Student: The target is a type II toxin-antitoxin system RelE/ParE family toxin from Sedimentibacter sp.

Target sequence: MTMKISILRLAKDDLKEIHIHLSGFGEKPSEKFRESFKKFCTNVKDNPPMYGQYKYNPVYRKAVILYDYLIFYQVDEDNNTVKIYRVLHGKRNTENFI

Starting antibody Fv: VH: DVQLQESGPSLVKPSQTLSLTCSVTGDSITSGFWSWIRKFPGNRLEYMGYVSYRGNTFYNPSLKSRISITRDTSKNQYYLDLNSVTTEDTATYYCANDGGSYWGQGTLVTVSA VL: DIVLTQSPATLSVTPGNSVSLSCRASQSVVDFVHWYQQKSHESPRLLIKATDELVSGIPSRFSGSGSGTDFTLSINSVETEDFGMYFCQQILSYPLTFGGGTKLEIK

Predicted structure:
């Protein structure tokens, strides 16, 4: 059963910042990130618990994708939805973790 | 056309705070990521940190307790404060966008008693 | 921090000949290397973005290649205006880091 993806407001803001940042470094960095994020979305739609629980707040699961970006998400089985809460750089955004 | 210009003192005494201003024209600092980079004698370049379009910062851990990068969007300026300087902080300081396309001319800051 | 090692430290060349400058990373940086030129008393000038994207206004005799840990800046038919320092920078992992530079000088 394929889940829906819901990108929450803070994650949308995170993705906008990432796009602005990576586009400043060239076209390829932005394209590769978009592809990596799209692959993450495909993977979790087919296998929602694919990534492990976040040890500091196990309500969330944490994926690591290209360039050390961390995706924090929850599986809402009752609503058949994967909710993406944050997309943060593992080294630059450490103080804003969930 | 985007231009960056550093300004500030060229001589700072040890233990004081080095304070620099970067003035940006041709683009808004609310549209990108803006960084400070320094070049030591002997051609070693060091990335110091950035301030983002939302006001978020990153600081190189080698400087973490000494560095502050701030901005004033109404003046289209951003700032470097480096506390407790030593002679080892003598360098040419550059402001630049984080992607590296635009650099200021650089300003030599000497830390000397 | 990711360490970038540039070689050679100095490269002497006769104008008209071609050269290659090496940048090696201590761990994979995928395609995330910038190349800069810096002449005496000037700020760095970005030549190549993200390994191989030539910056608008930079002569086509400059090109970049590589992936992972090994990167190369190539200059075909070096001109006298090309002499100076060349730095690579990795743009994958913070803090961003630079190589130690290669001095390109007239033979």
């Amino acid at each position: 059963m394929t889940m829906k993806i819901s990108i929450l407001r803070l994650a949308k803001d995170d993705l906008k910042e990432i796009h602005i940042h990576l586009s400043g470094f060239g076209e390829k960095p932005s394209e590769k990130f978009r592809e990596s994020f799209k692959k993450f979305c495909t993977n979790v739609k087919d296998n929602p618990p694919m990534y492990g629980q976040y040890k500091y707040n196990p309500v969330y699961r944490k994926a690591v994708i290209l360039y050390d970006y961390l995706i924090f998400y929850q599986v809402d089985e009752d609503n058949n939805t994967v909710k993406i809460y944050r997309v943060l750089h593992g080294k630059r955004n450490t103080e804003n973790f969930i | 056309d985007v231009q960056l210009q550093e300004s500030g003192p060229s001589l700072v005494k040890p233990s004081q705070t080095l304070s620099l201003t970067c003035s940006v024209t041709g683009d808004s600092i609310t549209s990108g990521f803006w960084s400070w980079i320094r070049k030591f004698p002997g051609n070693r370049l060091e990335y110091m940190g950035y301030v983002s379009y939302r006001g978020n910062t990153f600081y190189n851990p080698s400087l973490k307790s000494r560095i502050s990068i701030t901005r004033d969007t109404s003046k289209n300026q951003y700032y470097l404060d480096l506390n407790s300087v030593t002679t080892e902080d003598t360098a040419t300081y550059y402001c630049a966008n984080d992607g590296g396309s635009y650099w200021g001319q650089g300003t030599l800051v000497t830390v000397s008693a | 921090d990711i360490v970038l090692t540039q070689s050679p430290a100095t490269l002497s060349v006769t104008p008209g000949n071609s050269v290659s400058l090496s940048c090696r990373a201590s761990q994979s940086v995928v395609d995330f290397v910038h190349w800069y030129q810096q002449k005496s008393h000037e700020s760095p000038r970005l030549l190549i973005k993200a390994t191989d994207e030539l910056v608008s206004g930079i002569p086509s005799r400059f090109s970049g290649s590589g992936s992972g840990t090994d990167f190369t800046l190539s200059i075909n038919s070096v001109e006298t205006e090309d002499f100076g320092m060349y730095f690579c920078q990795q743009i994958l992992s913070y803090p961003l880091t630079f190589g130690g530079g290669t001095k390109l000088e007239i033979k």

Tutor: Every structure and outcome here is a prediction, and none comes from a binding measurement.

Student: Numbering each chain sequentially, what happens with L to N at light position 92?

Tutor: The calculation disfavors it. This CDR-L3 leucine rests against target Y67, which the polar asparagine only grazes, and light S93 loses its hydrogen bond to target K91. The starting design remains our template, the best design so far.

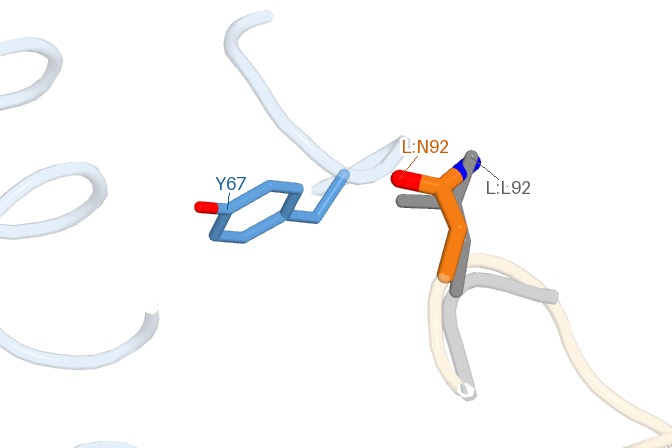
L to N at light position 92 beside target Y67, with the old side chain gray, the new one orange and target residues blue. Dashes in these pictures mark polar contacts in a single prediction; some don't hold up in repeat predictions, and the text doesn't count them.

Student: What about H to R at light position 34?

Tutor: That mutant is strongly disfavored. The CDR-L1 histidine lies against target F25. A long, charged arginine may fit poorly there, but the mutant yields no reliable model of the complex, so the cause is uncertain.

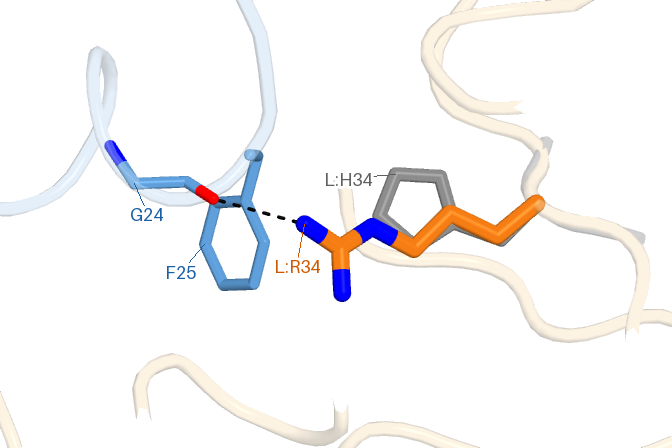
H to R at light position 34, with target G24 and F25.

Student: And E to Q at light position 53?

Tutor: It is disfavored by the calculation. The CDR-L2 glutamate hydrogen-bonds to the backbone of target E27 and K28, whereas glutamine merely leans on K28. Contacts gained elsewhere do not compensate, which suggests that the carboxylate suits the backbone NH groups at this helix's start.

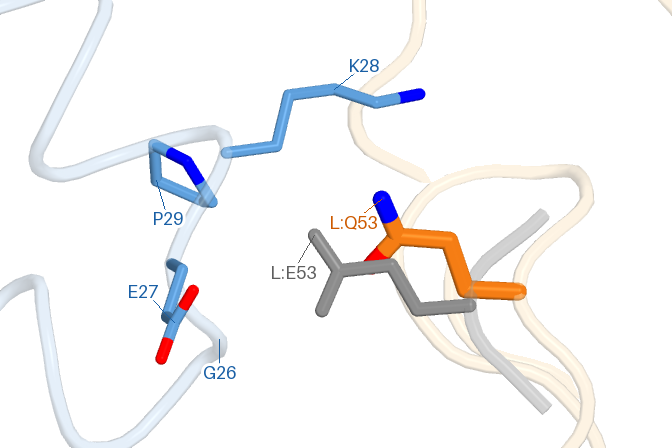
E to Q at light position 53, with target G26 through P29.

Student: How does F to L at light position 32 fare?

Tutor: The calculation strongly favors it, and this mutant becomes the template. Like phenylalanine, the CDR-L1 leucine contacts target P29 and Y67, so the differences lie around it. Light V30 now meets Y67, light D31 hydrogen-bonds to it, and light framework residue K49 reaches target F25. Meanwhile, light D31 and A50 lose their polar links to target K28, and light S93 its bond to target K91. The smaller hydrophobic side chain may let the loop settle around Y67.

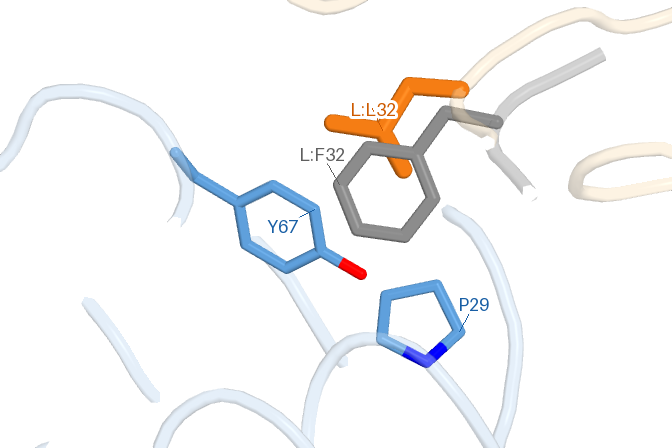
F to L at light position 32, with target P29 and Y67.

Student: What does G to P at heavy position 99 do?

Tutor: This substitution is disfavored. Proline presses against target G24 and F25, which the CDR-H3 glycine only brushes, and light K49 gains a hydrogen bond to the G24 backbone. However, heavy F33 loses target I20. The rigid ring may shift the heavy chain's fit.

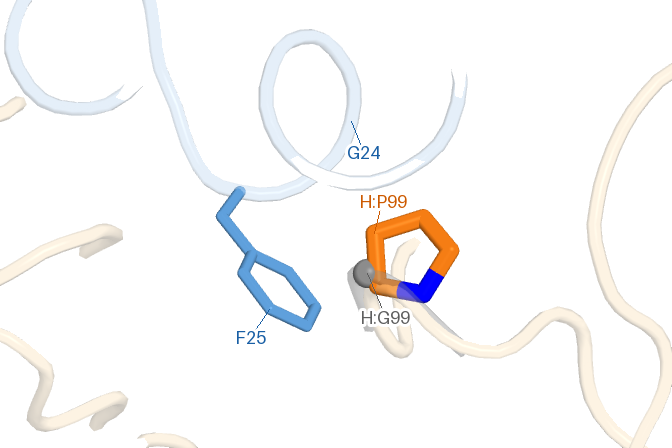
G to P at heavy position 99, with target G24 and F25.

Student: Suppose we change Y to N at light position 94.

Tutor: The result is strongly disfavored by the calculation. The CDR-L3 tyrosine hydrogen-bonds to target H21 and lies against both H21 and R92. Asparagine instead bonds to target H89 and touches K91, while heavy Y50 loses its packing against target R92. The short side chain apparently cannot span the same gap.

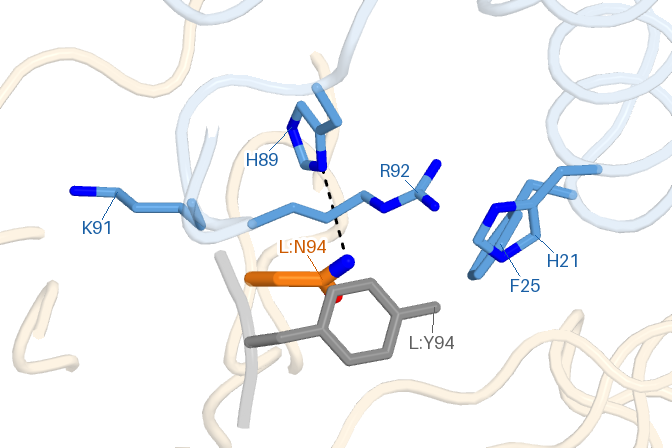
Y to N at light position 94, with target H21, H89, K91 and R92.

Student: What about D to S at heavy position 98?

Tutor: The calculation disfavors it by a wide margin. The CDR-H3 aspartate hydrogen-bonds to target H21, but serine only skims target F25. Light-chain contacts with target F25, G26 and Y67 also drop away. New hydrogen bonds to target E17 and K91 seem a poor exchange for a carboxylate that reaches the histidine.

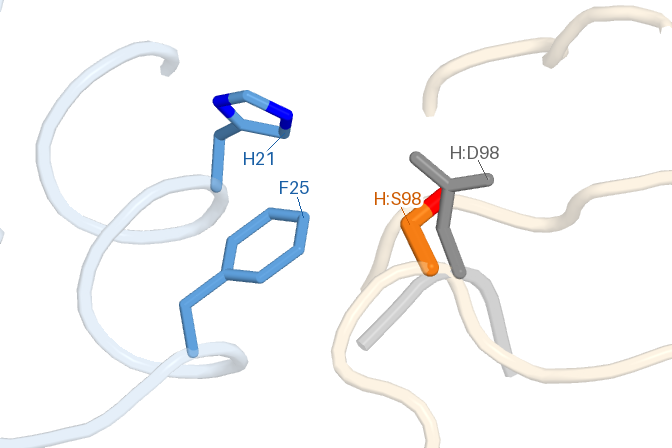
D to S at heavy position 98, with target H21 and F25.

Student: And Y to F at light position 94?

Tutor: It is strongly disfavored. Phenylalanine still touches target H21 and picks up H89, but without a hydroxyl it cannot hydrogen-bond to H21. It also leaves target R92, and light V30 and D31 lose contacts with target Y67. An aromatic ring alone appears insufficient.

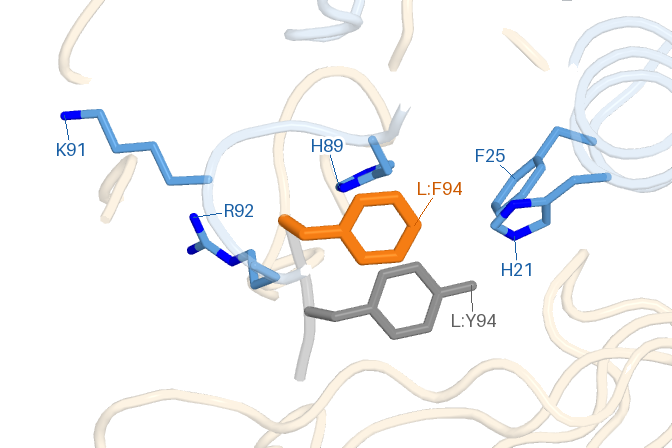
Y to F at light position 94, with target H21, H89 and R92.

Student: How does F to M at heavy position 33 turn out?

Tutor: The calculation heavily disfavors this mutant. The CDR-H1 phenylalanine covers target E17, I20 and H21 along one helix face. Methionine keeps only H21, and heavy D98 loses its hydrogen bond to that residue. The broad ring probably both covers the helix and steadies the histidine.

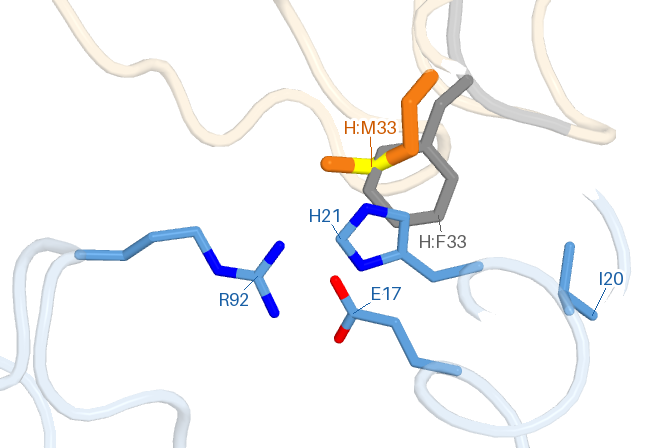
F to M at heavy position 33, with target E17, I20 and H21.

Student: What happens with E to P at light position 53?

Tutor: Proline is disfavored here. It touches target K28 but gives up glutamate's contact with G26 and its hydrogen bonds to the E27 and K28 backbone. Light A50 regains a backbone bond to target K28, yet that does not compensate. As with glutamine, the missing carboxylate is a likely cause.

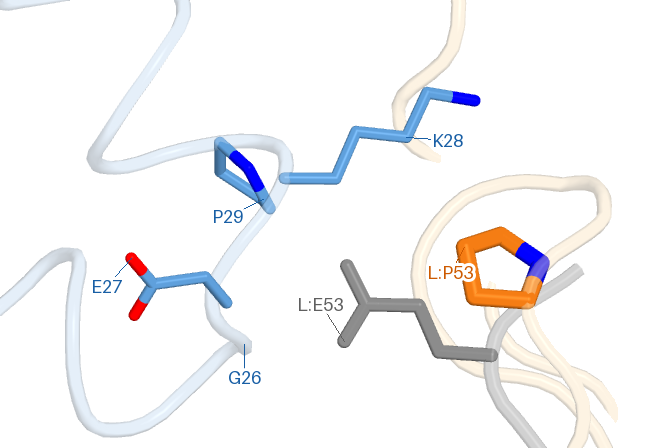
E to P at light position 53, with target G26 through P29.

Student: What about L to N at light position 92 on the current template?

Tutor: Now the calculation favors it, so the template carries both light L32 and light N92. Asparagine gives up leucine's contact with target Y67 and keeps the backbone hydrogen bond to target H89 present in this background. The earlier attempt differed only at light position 32. Perhaps, with light V30 and D31 now engaging Y67, leucine 92 is dispensable, although the contacts do not explain why asparagine does better.

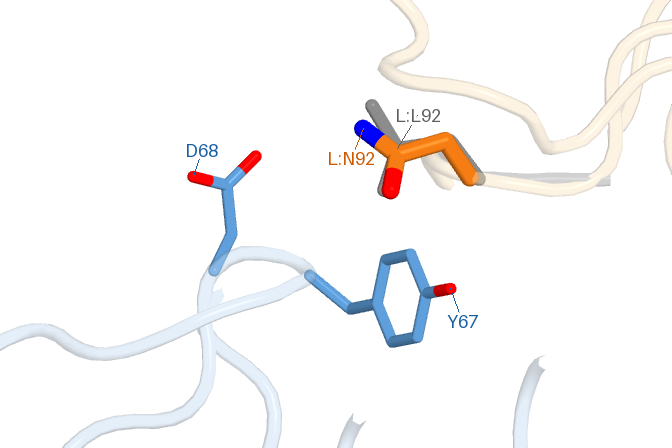
L to N at light position 92, with target Y67 and D68.

Student: And Y to F at light position 94 in this background?

Tutor: It is still disfavored, though less severely. Phenylalanine contacts target H21, H89 and R92, and heavy R54 gains a salt bridge with target E17. But the hydrogen bond to H21 and the contact with target K91 are gone. With the ring still against H21 and R92, this again points to the hydroxyl.

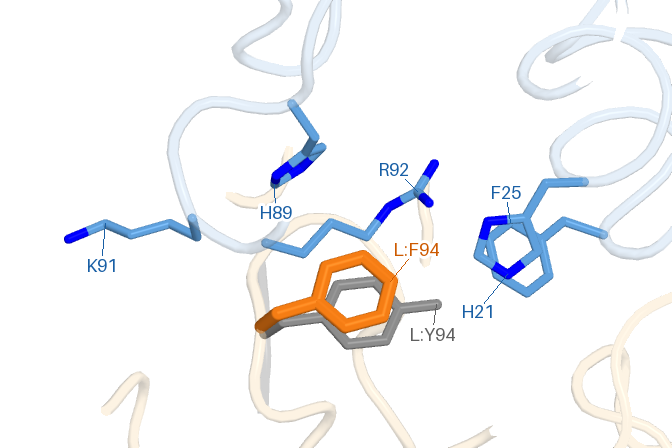
Y to F at light position 94, with target H21, H89, K91 and R92.

Student: What does Y to G at heavy position 53 do?

Tutor: The calculation disfavors the change. The CDR-H2 tyrosine rests on target E17 and I20, while glycine makes no lasting contact. Heavy F33 also loses I20, suggesting that the two rings support each other against this helix.

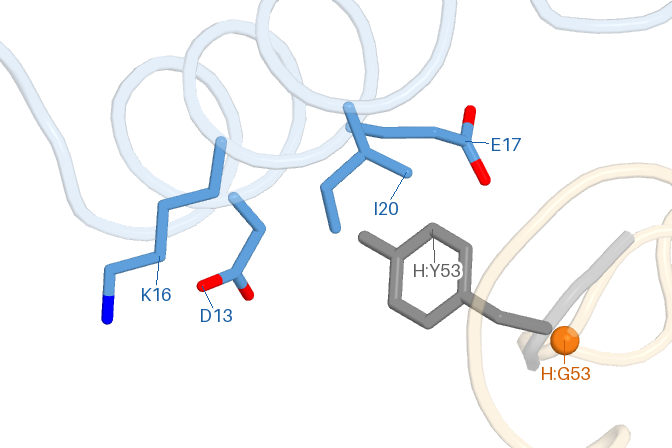
Y to G at heavy position 53, with target D13, K16, E17 and I20.

Student: How about S to Q at light position 93?

Tutor: That substitution is disfavored. The CDR-L3 serine makes only glancing contact with target H89 and K91. Glutamine reaches target D68 for a hydrogen bond, but neighboring light Y94 loses its contact with K91. The new bond may come at the cost of the tyrosine's placement.

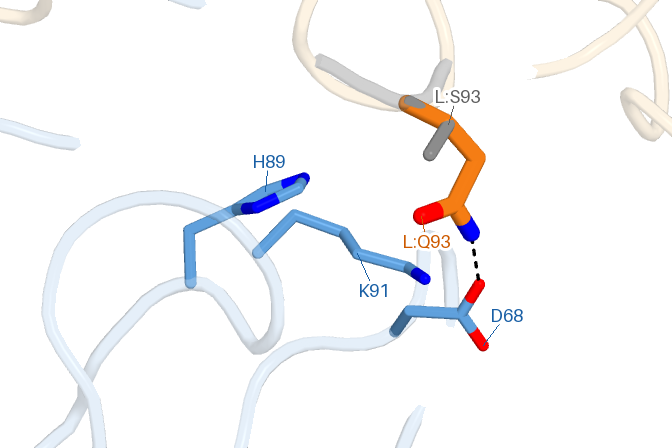
S to Q at light position 93, with target D68, H89 and K91.

Student: What happens with Y to W at light position 94?

Tutor: Tryptophan is strongly disfavored by the calculation. It retains contact with target K91 and R92 but neither touches nor hydrogen-bonds to H21. Heavy Y50 meets that histidine instead, without rescuing the mutant. The larger ring seems unable to present a polar group where tyrosine does.

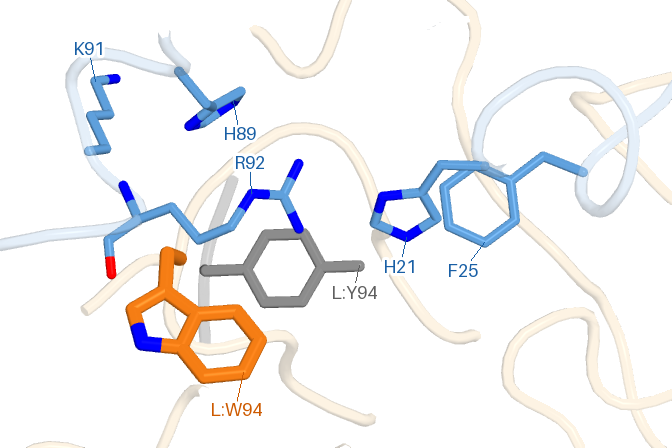
Y to W at light position 94, with target H21, K91 and R92.

Student: And Y to K at light position 94?

Tutor: The calculation strongly disfavors it. Lysine abandons target H21, lies against H89 and brings a positive charge close to target R92. Heavy Y50 and F58 both lose their hold on that arginine. Charge repulsion probably adds to the loss of the H21 bond, which every replacement tried here shares.

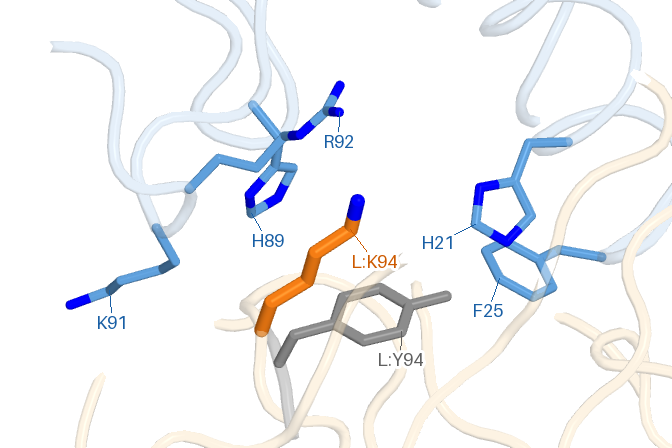
Y to K at light position 94, with target H21, H89 and R92.

Student: Which design comes out best overall?

Tutor: The template with F to L at light position 32 and L to N at light position 92. The calculation strongly favors it over the start, and its interface is modelled with confidence.

Its sequence is: VH: DVQLQESGPSLVKPSQTLSLTCSVTGDSITSGFWSWIRKFPGNRLEYMGYVSYRGNTFYNPSLKSRISITRDTSKNQYYLDLNSVTTEDTATYYCANDGGSYWGQGTLVTVSA VL: DIVLTQSPATLSVTPGNSVSLSCRASQSVVDLVHWYQQKSHESPRLLIKATDELVSGIPSRFSGSGSGTDFTLSINSVETEDFGMYFCQQINSYPLTFGGGTKLEIK

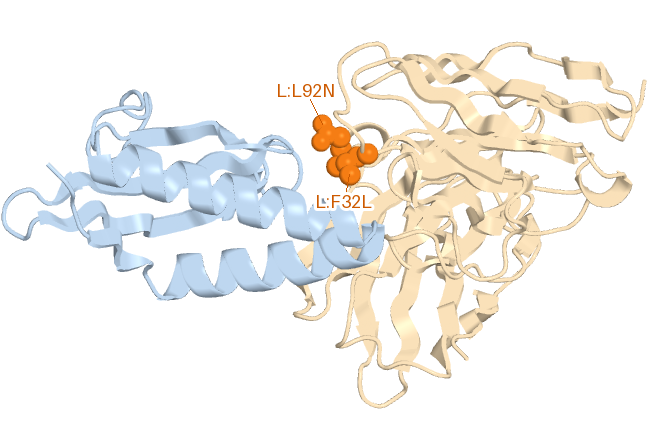
The final complex, with the target pale blue, the binder pale orange and the side chains that differ from the start as orange spheres.

Student: So what does this target want from a binder?

Tutor: The predictions favor surrounding target H21 with hydrogen-bonding partners, tyrosine at light 94 and aspartate at heavy 98. The light tyrosine also joins heavy Y50 and F58 around target R92. Aromatic rings at heavy 33 and 53 suit the helix face bearing target E17 and I20.

Near target P29 and Y67, they favor leucine over phenylalanine at light 32, and asparagine at light 92 only once that leucine is present. Glutamate at light 53 suits the backbone of target E27 and K28, while the untested acidic residues light D52 and D31 pair with target K28 and K32.

They disfavor arginine in place of light H34 beside target F25, lysine at light 94 near target R92, and the bulkier replacements tried for heavy G99 and light S93. Above all, the predictions favor preserving the hydrogen bonds to target H21, since extra contacts elsewhere never make up for losing them.